The target was dTMP kinase from Gammaproteobacteria, an enzyme that phosphorylates dTMP on the way to DNA synthesis. Its binding site comprised an exposed β-strand edge and the hydrophobic face of a neighboring helix, approached by a 63-residue minibinder.

Target sequence: MSSKYIVIEGLEGAGKTTARNLVVETLKSLGVTDMTFTREPGGTVLAEKLRSLVLDIKSVGDEVITDNAEVLLFYAARVQLVETVIKPALARGEWVIGDRHDLSTQAYQGGGRGIDRELLATLRHAVLGDFAPDLTLYLDVDPRIGLEQQHFRVIGDHFITDRFDIQHQAAQFFRQH

Starting binder: MSKPSKKMAKTFREELGKYIRSLVFSPSDDDKKKPDYLIIVFTIKNNEEKVEVLVKVIKIYAQ

Predicted starting complex, target first:
Amino acid sequence: MSSKYIVIEGLEGAGKTTARNLVVETLKSLGVTDMTFTREPGGTVLAEKLRSLVLDIKSVGDEVITDNAEVLLFYAARVQLVETVIKPALARGEWVIGDRHDLSTQAYQGGGRGIDRELLATLRHAVLGDFAPDLTLYLDVDPRIGLEQQHFRVIGDHFITDRFDIQHQAAQFFRQH
Amino acid sequence: MSKPSKKMAKTFREELGKYIRSLVFSPSDDDKKKPDYLIIVFTIKNNEEKVEVLVKVIKIYAQ
Repeated sequence: MSSKYIVIEGLEGAGKTTARNLVVETLKSLGVTDMTFTREPGGTVLAEKLRSLVLDIKSVGDEVITDNAEVLLFYAARVQLVETVIKPALARGEWVIGDRHDLSTQAYQGGGRGIDRELLATLRHAVLGDFAPDLTLYLDVDPRIGLEQQHFRVIGDHFITDRFDIQHQAAQFFRQH
Repeated sequence: MSKPSKKMAKTFREELGKYIRSLVFSPSDDDKKKPDYLIIVFTIKNNEEKVEVLVKVIKIYAQ
């Protein structure tokens, strides 16, 4: 059986650790034991330094990193991880279980920040080509609307948040490619 | 008081297992019309003493 690349997407606190543990447990029960775990941004010396530049509020003093610069830094970290860790692990027959990948960039920067979608599509194609996860698990926690913070409300298959609408963004983005 | 993680884990395990088994046992030769992207959205909703898990599958094919 050939190894696969599985990615878990979603906001922090959406249950990604529980999901990852269940993925690992299920794979082990099916005889898959060789796994590599990644997170983005990160997972190489260069990618961890890039993570610190983007995520640490004090990394560049009072300078504000522009939206386009931020996207480029995310993609630099991504290509380093993909080429030096993910693809080699898959080639050795290891399964790769990732915490975030390109869908996070398409959703957060494309939808949330309004960054030019042609730029994002160009970067994704140039950096990743046809490389994509075999399975993406997106964990979506329904936002609270008029309820206590500890409760969520079911709104069918359709909902709106202040941050993004991942189903709409993913469908529009991937349909063009 | 809430037990969303226990309910989520049980329902999630059942639904997740289907797709993980498909990855393990479904070689590419058997899937001639394989989508370019397969995204499984799990929407987890905790409504008072209930936890509901909605599952949506998004398949994208190259033209």

Initially, the binder's first strand paired with target T136, Y138 and D140, while its helix lay across target A19, L22, V23 and L30. However believable they look, all structures and binding effects here were computed, and none was measured. Every substitution was made in the binder, and each candidate was compared with the working design, the best one so far.

## Candidate 1: E48N

E48N left computed binding essentially unchanged and was not kept. Neither glutamate nor asparagine at this loop position touched the target consistently, so the negative charge appeared dispensable.

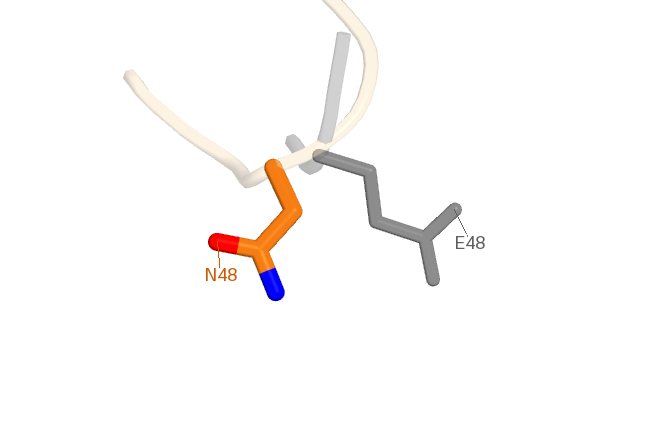
E48N, with the old binder laid onto the new pose and no target residue near enough to draw; close-ups show old side chains in gray, new ones in orange and target residues in blue. Throughout, dashed lines are the polar contacts of just the one model drawn; the text follows the consensus of the predictions, so the two can differ.

## Candidate 2: L16F and N47T

L16F with N47T was inferior by the score. In the binder helix, L16 had nestled against target L22, V23 and L137, whereas phenylalanine reached only L22. The pose moved, and binder L23 lost target I6 and W95. Position 47, on the first strand, had no stable contact either way. A poorly fitting ring was the likelier cause, though the pair could not be separated.

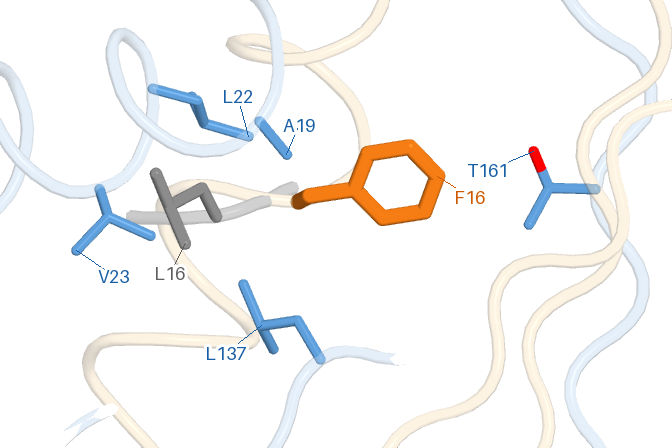
L16F beside target A19, L22, V23, L137 and T161.

## Candidate 3: L16Q and I60V

With L16Q and I60V, the modelled interface deteriorated sharply, leaving no reliable placement for the binder. Glutamine put a polar amide where leucine had met target L22, V23 and L137, while valine shortened a second-strand side chain that had touched target F174. Either could have cost hydrophobic contact.

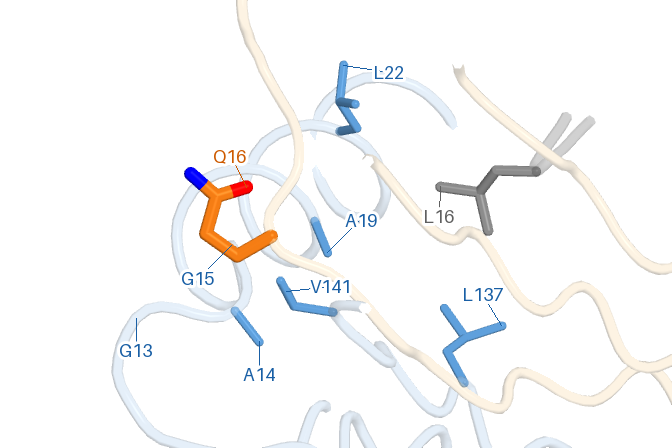
L16Q laid onto the earlier pose, near target G13, A14, G15, A19, L22, L137 and V141.

## Candidate 4: K56R

K56R was about level by the score and was not adopted. Lysine on the second strand had touched and hydrogen-bonded to target Q167, but arginine found no lasting partner. A new backbone hydrogen bond between binder I44 and target D142 may have offset that loss.

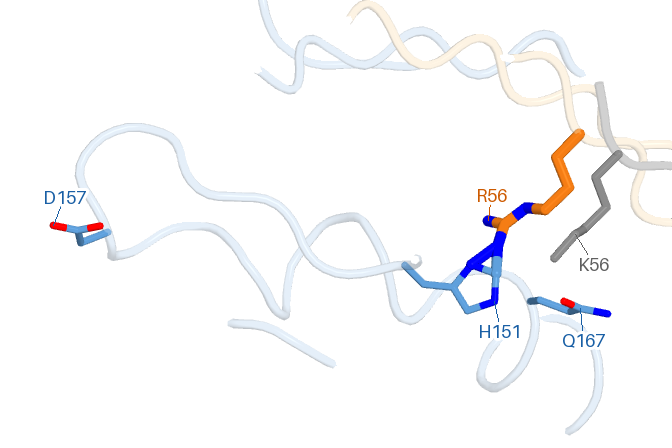
K56R with target H151, D157 and Q167.

## Candidate 5: L23F and E52N

Computed binding fell steeply with L23F and E52N. Helix residue L23 had rested on target I6, W95 and L135, while E52 on the second strand had no regular partner. The variant could not be positioned with confidence, so there were no new contacts to show which change mattered.

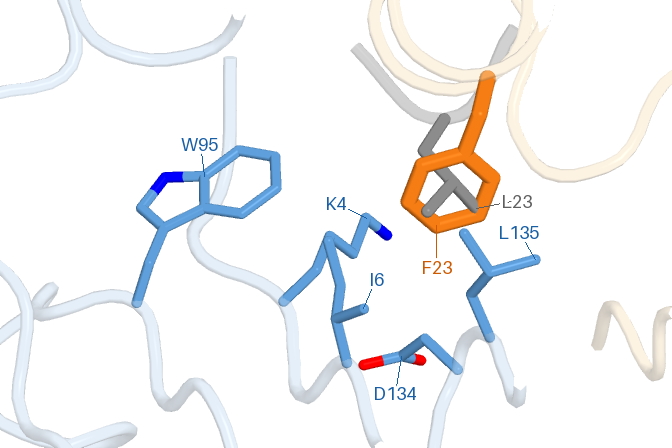
L23F among target K4, I6, W95, D134 and L135.

## Candidate 6: I40V

I40V was expected neither to help nor to hurt appreciably, and isoleucine stayed. The shorter first-strand side chain lost target L135 and L137, but the backbone hydrogen bonds to target T136 and Y138 survived. Valine suits β-strands, and the preserved pairing apparently sufficed here.

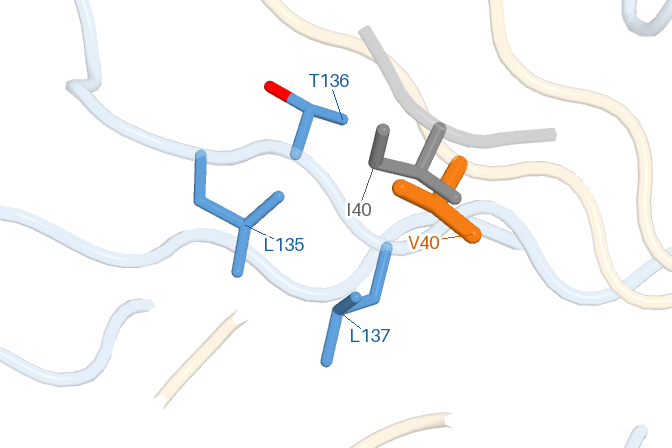
I40V next to target L135, T136 and L137.

## Candidate 7: I39Y

I39Y was far inferior by the score. Isoleucine had leaned on target T136 from within the paired strand, and with tyrosine no dependable complex emerged. The large ring may have crowded this junction.

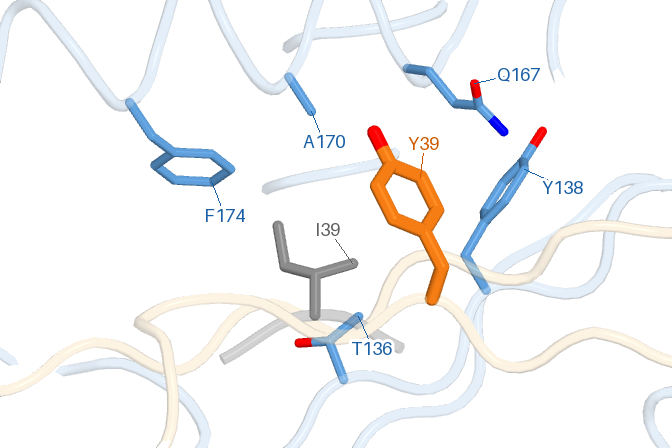
I39Y laid onto the earlier pose, with target T136, Y138, Q167, A170 and F174.

## Candidate 8: E48L

E48L made the modelled interface deteriorate badly, and the binder's location became uncertain. Contacts did not explain this, since E48 had no persistent ones. Given that asparagine was tolerated, the loop may need a polar residue for its own structure.

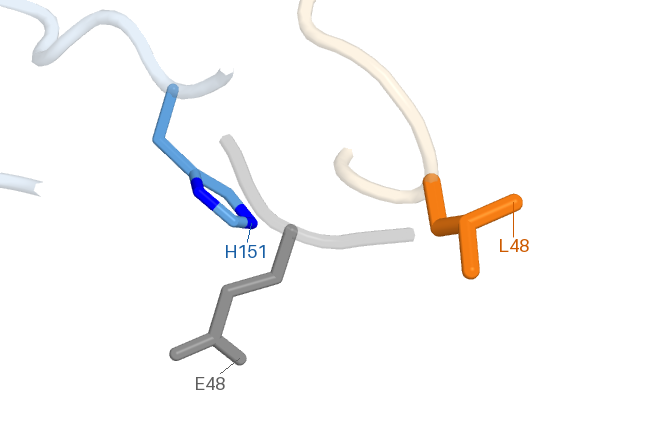
E48L laid onto the earlier pose, near target H151.

## Candidate 9: F25L and Y37K

Together, F25L and Y37K barely moved computed binding, and neither was retained. Helix position 25 lost target L30. On the first strand, lysine gave up tyrosine's hydrogen bond to target R124 and its contact with target F174, kept target A132 and added target P133. A new backbone bond from binder L38 to target D134 may have helped balance the losses.

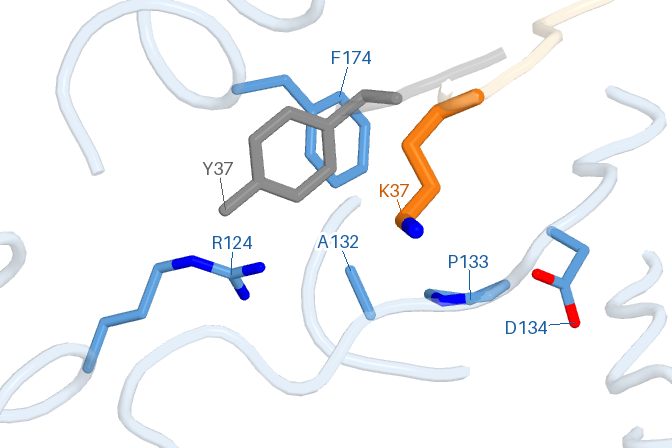
Y37K with target R124, A132, P133, D134 and F174.

## Candidate 10: Y19N

Y19N was expected to hurt severely, and it yielded no trustworthy pose. Y19 had no consistent target contact in the working design, so the interface offered no explanation. Asparagine is a poor helix former and may have unsettled the binder helix.

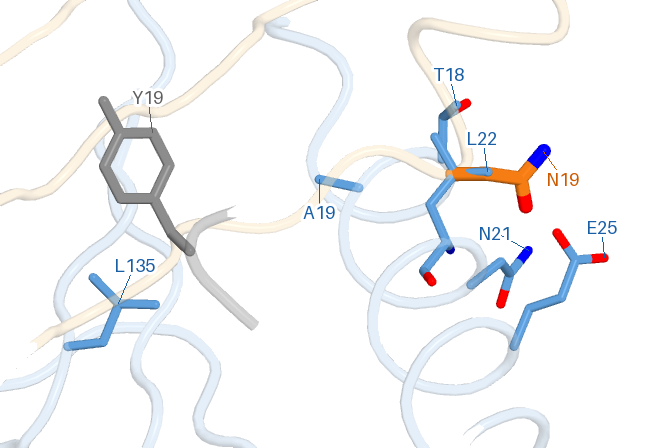
Y19N laid onto the earlier pose, near target T18, A19, N21, L22, E25 and L135.

## Candidate 11: L23F

L23F alone raised computed binding, and this candidate became the working design. Phenylalanine kept leucine's contacts with target I6, W95 and L135 and extended to target K4 and D134. As the pose adjusted, binder M8 reached target F152, binder L16 reached target A19, and binder I20 reached target L137.

The ring probably filled this broad patch more completely. Candidate 5's loss therefore pointed to E52N, either alone or in combination.

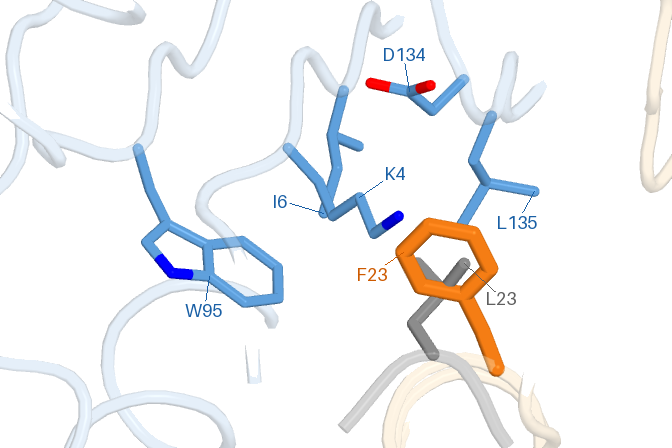
L23F, with the old binder laid onto the new pose, among target K4, I6, W95, D134 and L135.

## Candidate 12: S2E and K34E

S2E plus K34E sent computed binding far down. In the new working design, loop residue K34 formed a salt bridge with target D134. Glutamate removed it, the pose shifted, and binder T43 lost its hydrogen bond to target D140. Position 2, near the N-terminus, stayed free of lasting contacts. Reversing the charge near an aspartate was a plausible cause, but was not tested alone.

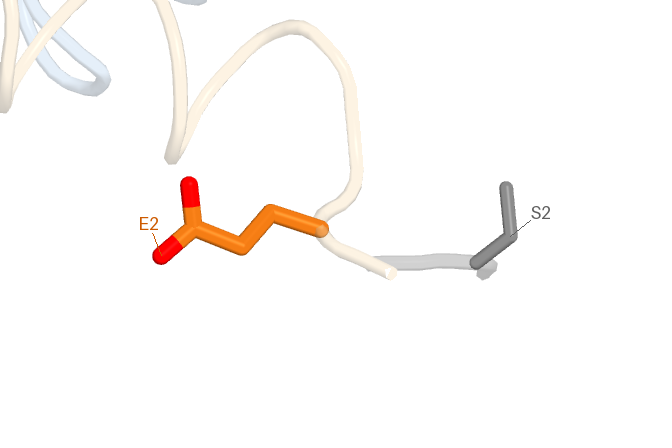
S2E, with the old binder laid onto the new pose and no target residue close enough to draw.

## Candidate 13: I20T and I39L

The combination of I20T and I39L proved greatly inferior by the score, with no convincing docked arrangement. Helix residue I20 had covered target V23, T26, L27 and L137, a largely greasy surface ill suited to a smaller, polar threonine. Leucine also removed the β-branching of the strand residue beside target T136. Either or both could have been responsible.

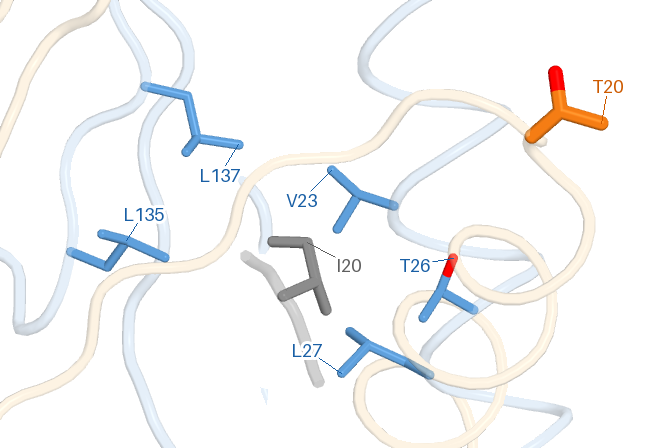
I20T laid onto the earlier pose, with target V23, T26, L27, L135 and L137.

## Candidate 14: K3Q and I40V

The modelled interface deteriorated with K3Q and I40V. Position 3, near the N-terminus, had no settled contact before or after. Valine again kept the backbone bonds but lost target L135 and L137, and this time binder I20 also lost target L137 as the pose moved. Since I40V had been neutral earlier, either it mattered more alongside binder F23 or K3Q contributed.

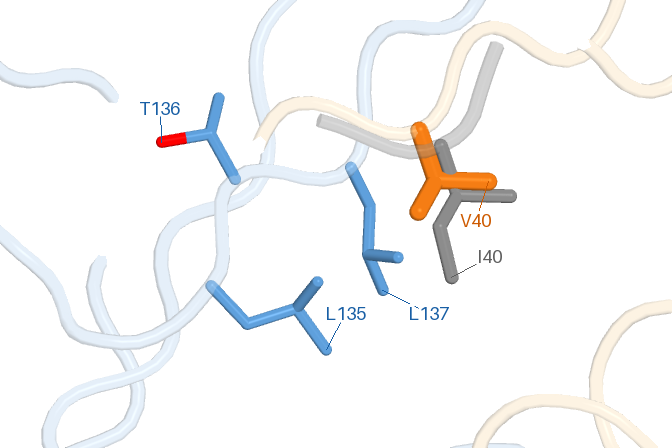
I40V beside target L135, T136 and L137.

## Candidate 15: Y37R

Y37R was expected to hurt binding. Tyrosine now touched only target A132, and arginine added target P133 and a hydrogen bond to target T136. However, the pose shifted, separating binder M8 from target F152 and binder F12 from target L22. Those distant losses may have outweighed the local gains. Charge alone was an unconvincing explanation, because lysine had been tolerated in candidate 9.

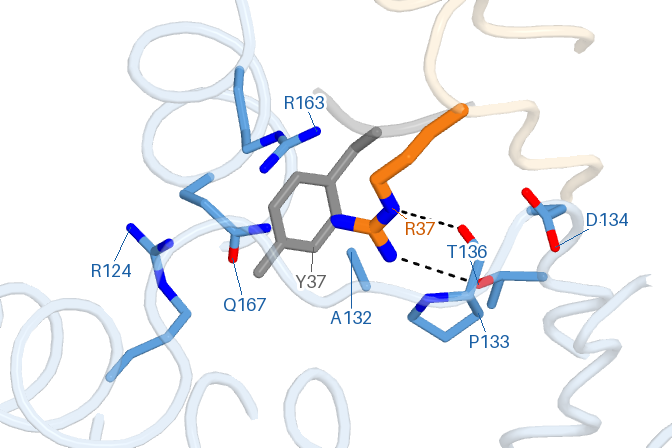
Y37R with target R124, A132, P133, D134, T136, R163 and Q167.

## Candidate 16: L16F

On its own, L16F caused a large drop in computed binding, and no credible pose remained. Leucine had fitted among target A19, L22 and L137. In line with candidate 2, this space seemed to prefer a compact aliphatic side chain to a rigid ring.

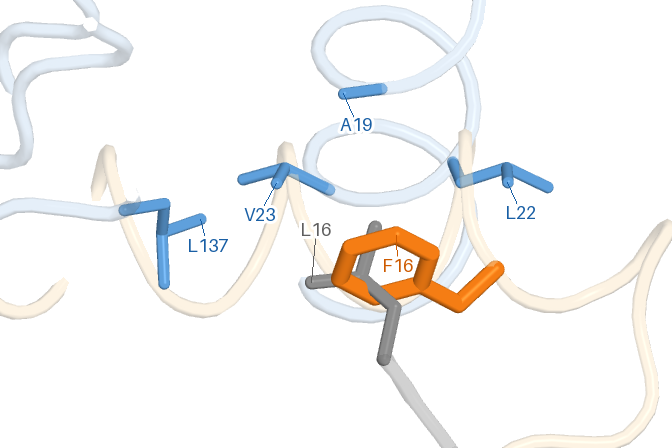
L16F laid onto the earlier pose, with target A19, L22, V23 and L137.

## Candidate 17: P27A and K45R

With P27A and K45R, the modelled interface improved, and both were carried forward. Alanine in the helix touched target K4, where proline had made no stable contact. On the first strand, lysine had only grazed target I145, whereas arginine formed a salt bridge with target D140. The pose shifted, bringing binder F12 and I44 against target F152 and letting binder Y19 hydrogen-bond to target D157. A more regular helix and the new charge pair could each have contributed.

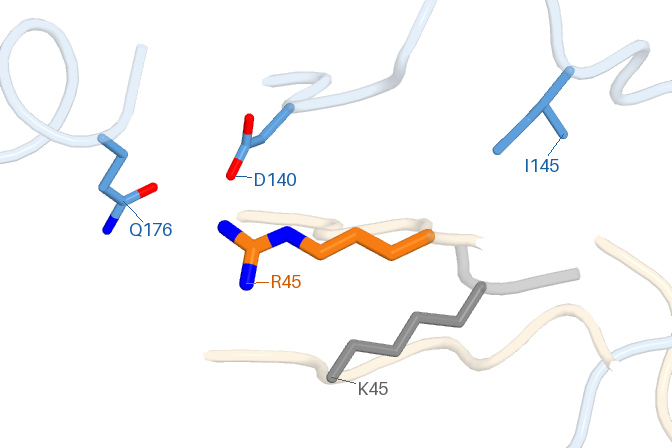
K45R with target D140, I145 and Q176.

## The overall best design

Candidate 17, carrying L23F, P27A and K45R, was the overall best. It was far superior to the start by the score, with a confidently predicted interface.

Final binder: MSKPSKKMAKTFREELGKYIRSFVFSASDDDKKKPDYLIIVFTIRNNEEKVEVLVKVIKIYAQ

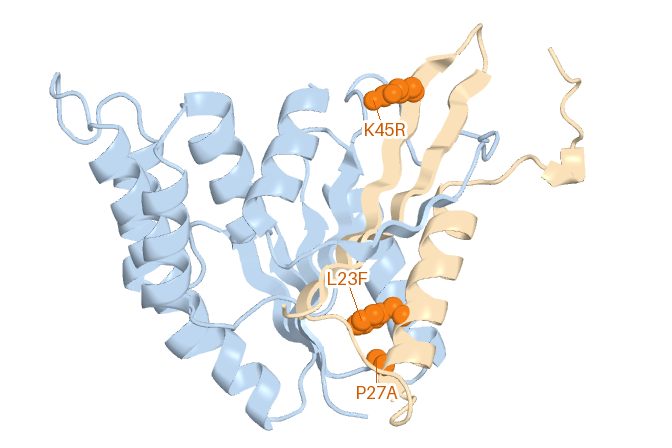
The whole final complex, with the target pale blue, the binder pale orange and side chains that differ from the start as orange spheres.

## What this target wants

The predictions favored a hydrophobic helix face backed by strand pairing. On the helix, that meant binder F12 against target L22, L139 and F152, leucine at 16, isoleucine at 20, and phenylalanine at 23 over target I6, W95 and L135.

Binder residues 38 to 44 paired with target T136 to D140, with isoleucine the safest choice at 39 and 40. In the final model, binder residues 51 to 59 also paired with target R153 to D162. Arginine at binder position 45, facing target D140, and alanine at 27 were favored as a pair.

The predictions argued against phenylalanine at binder position 16, asparagine at 19, tyrosine at 39, leucine at 48 and, less strongly, arginine at 37. Polar replacements at 16 or 20, K34E and E52N also looked risky, although each was seen only alongside another substitution.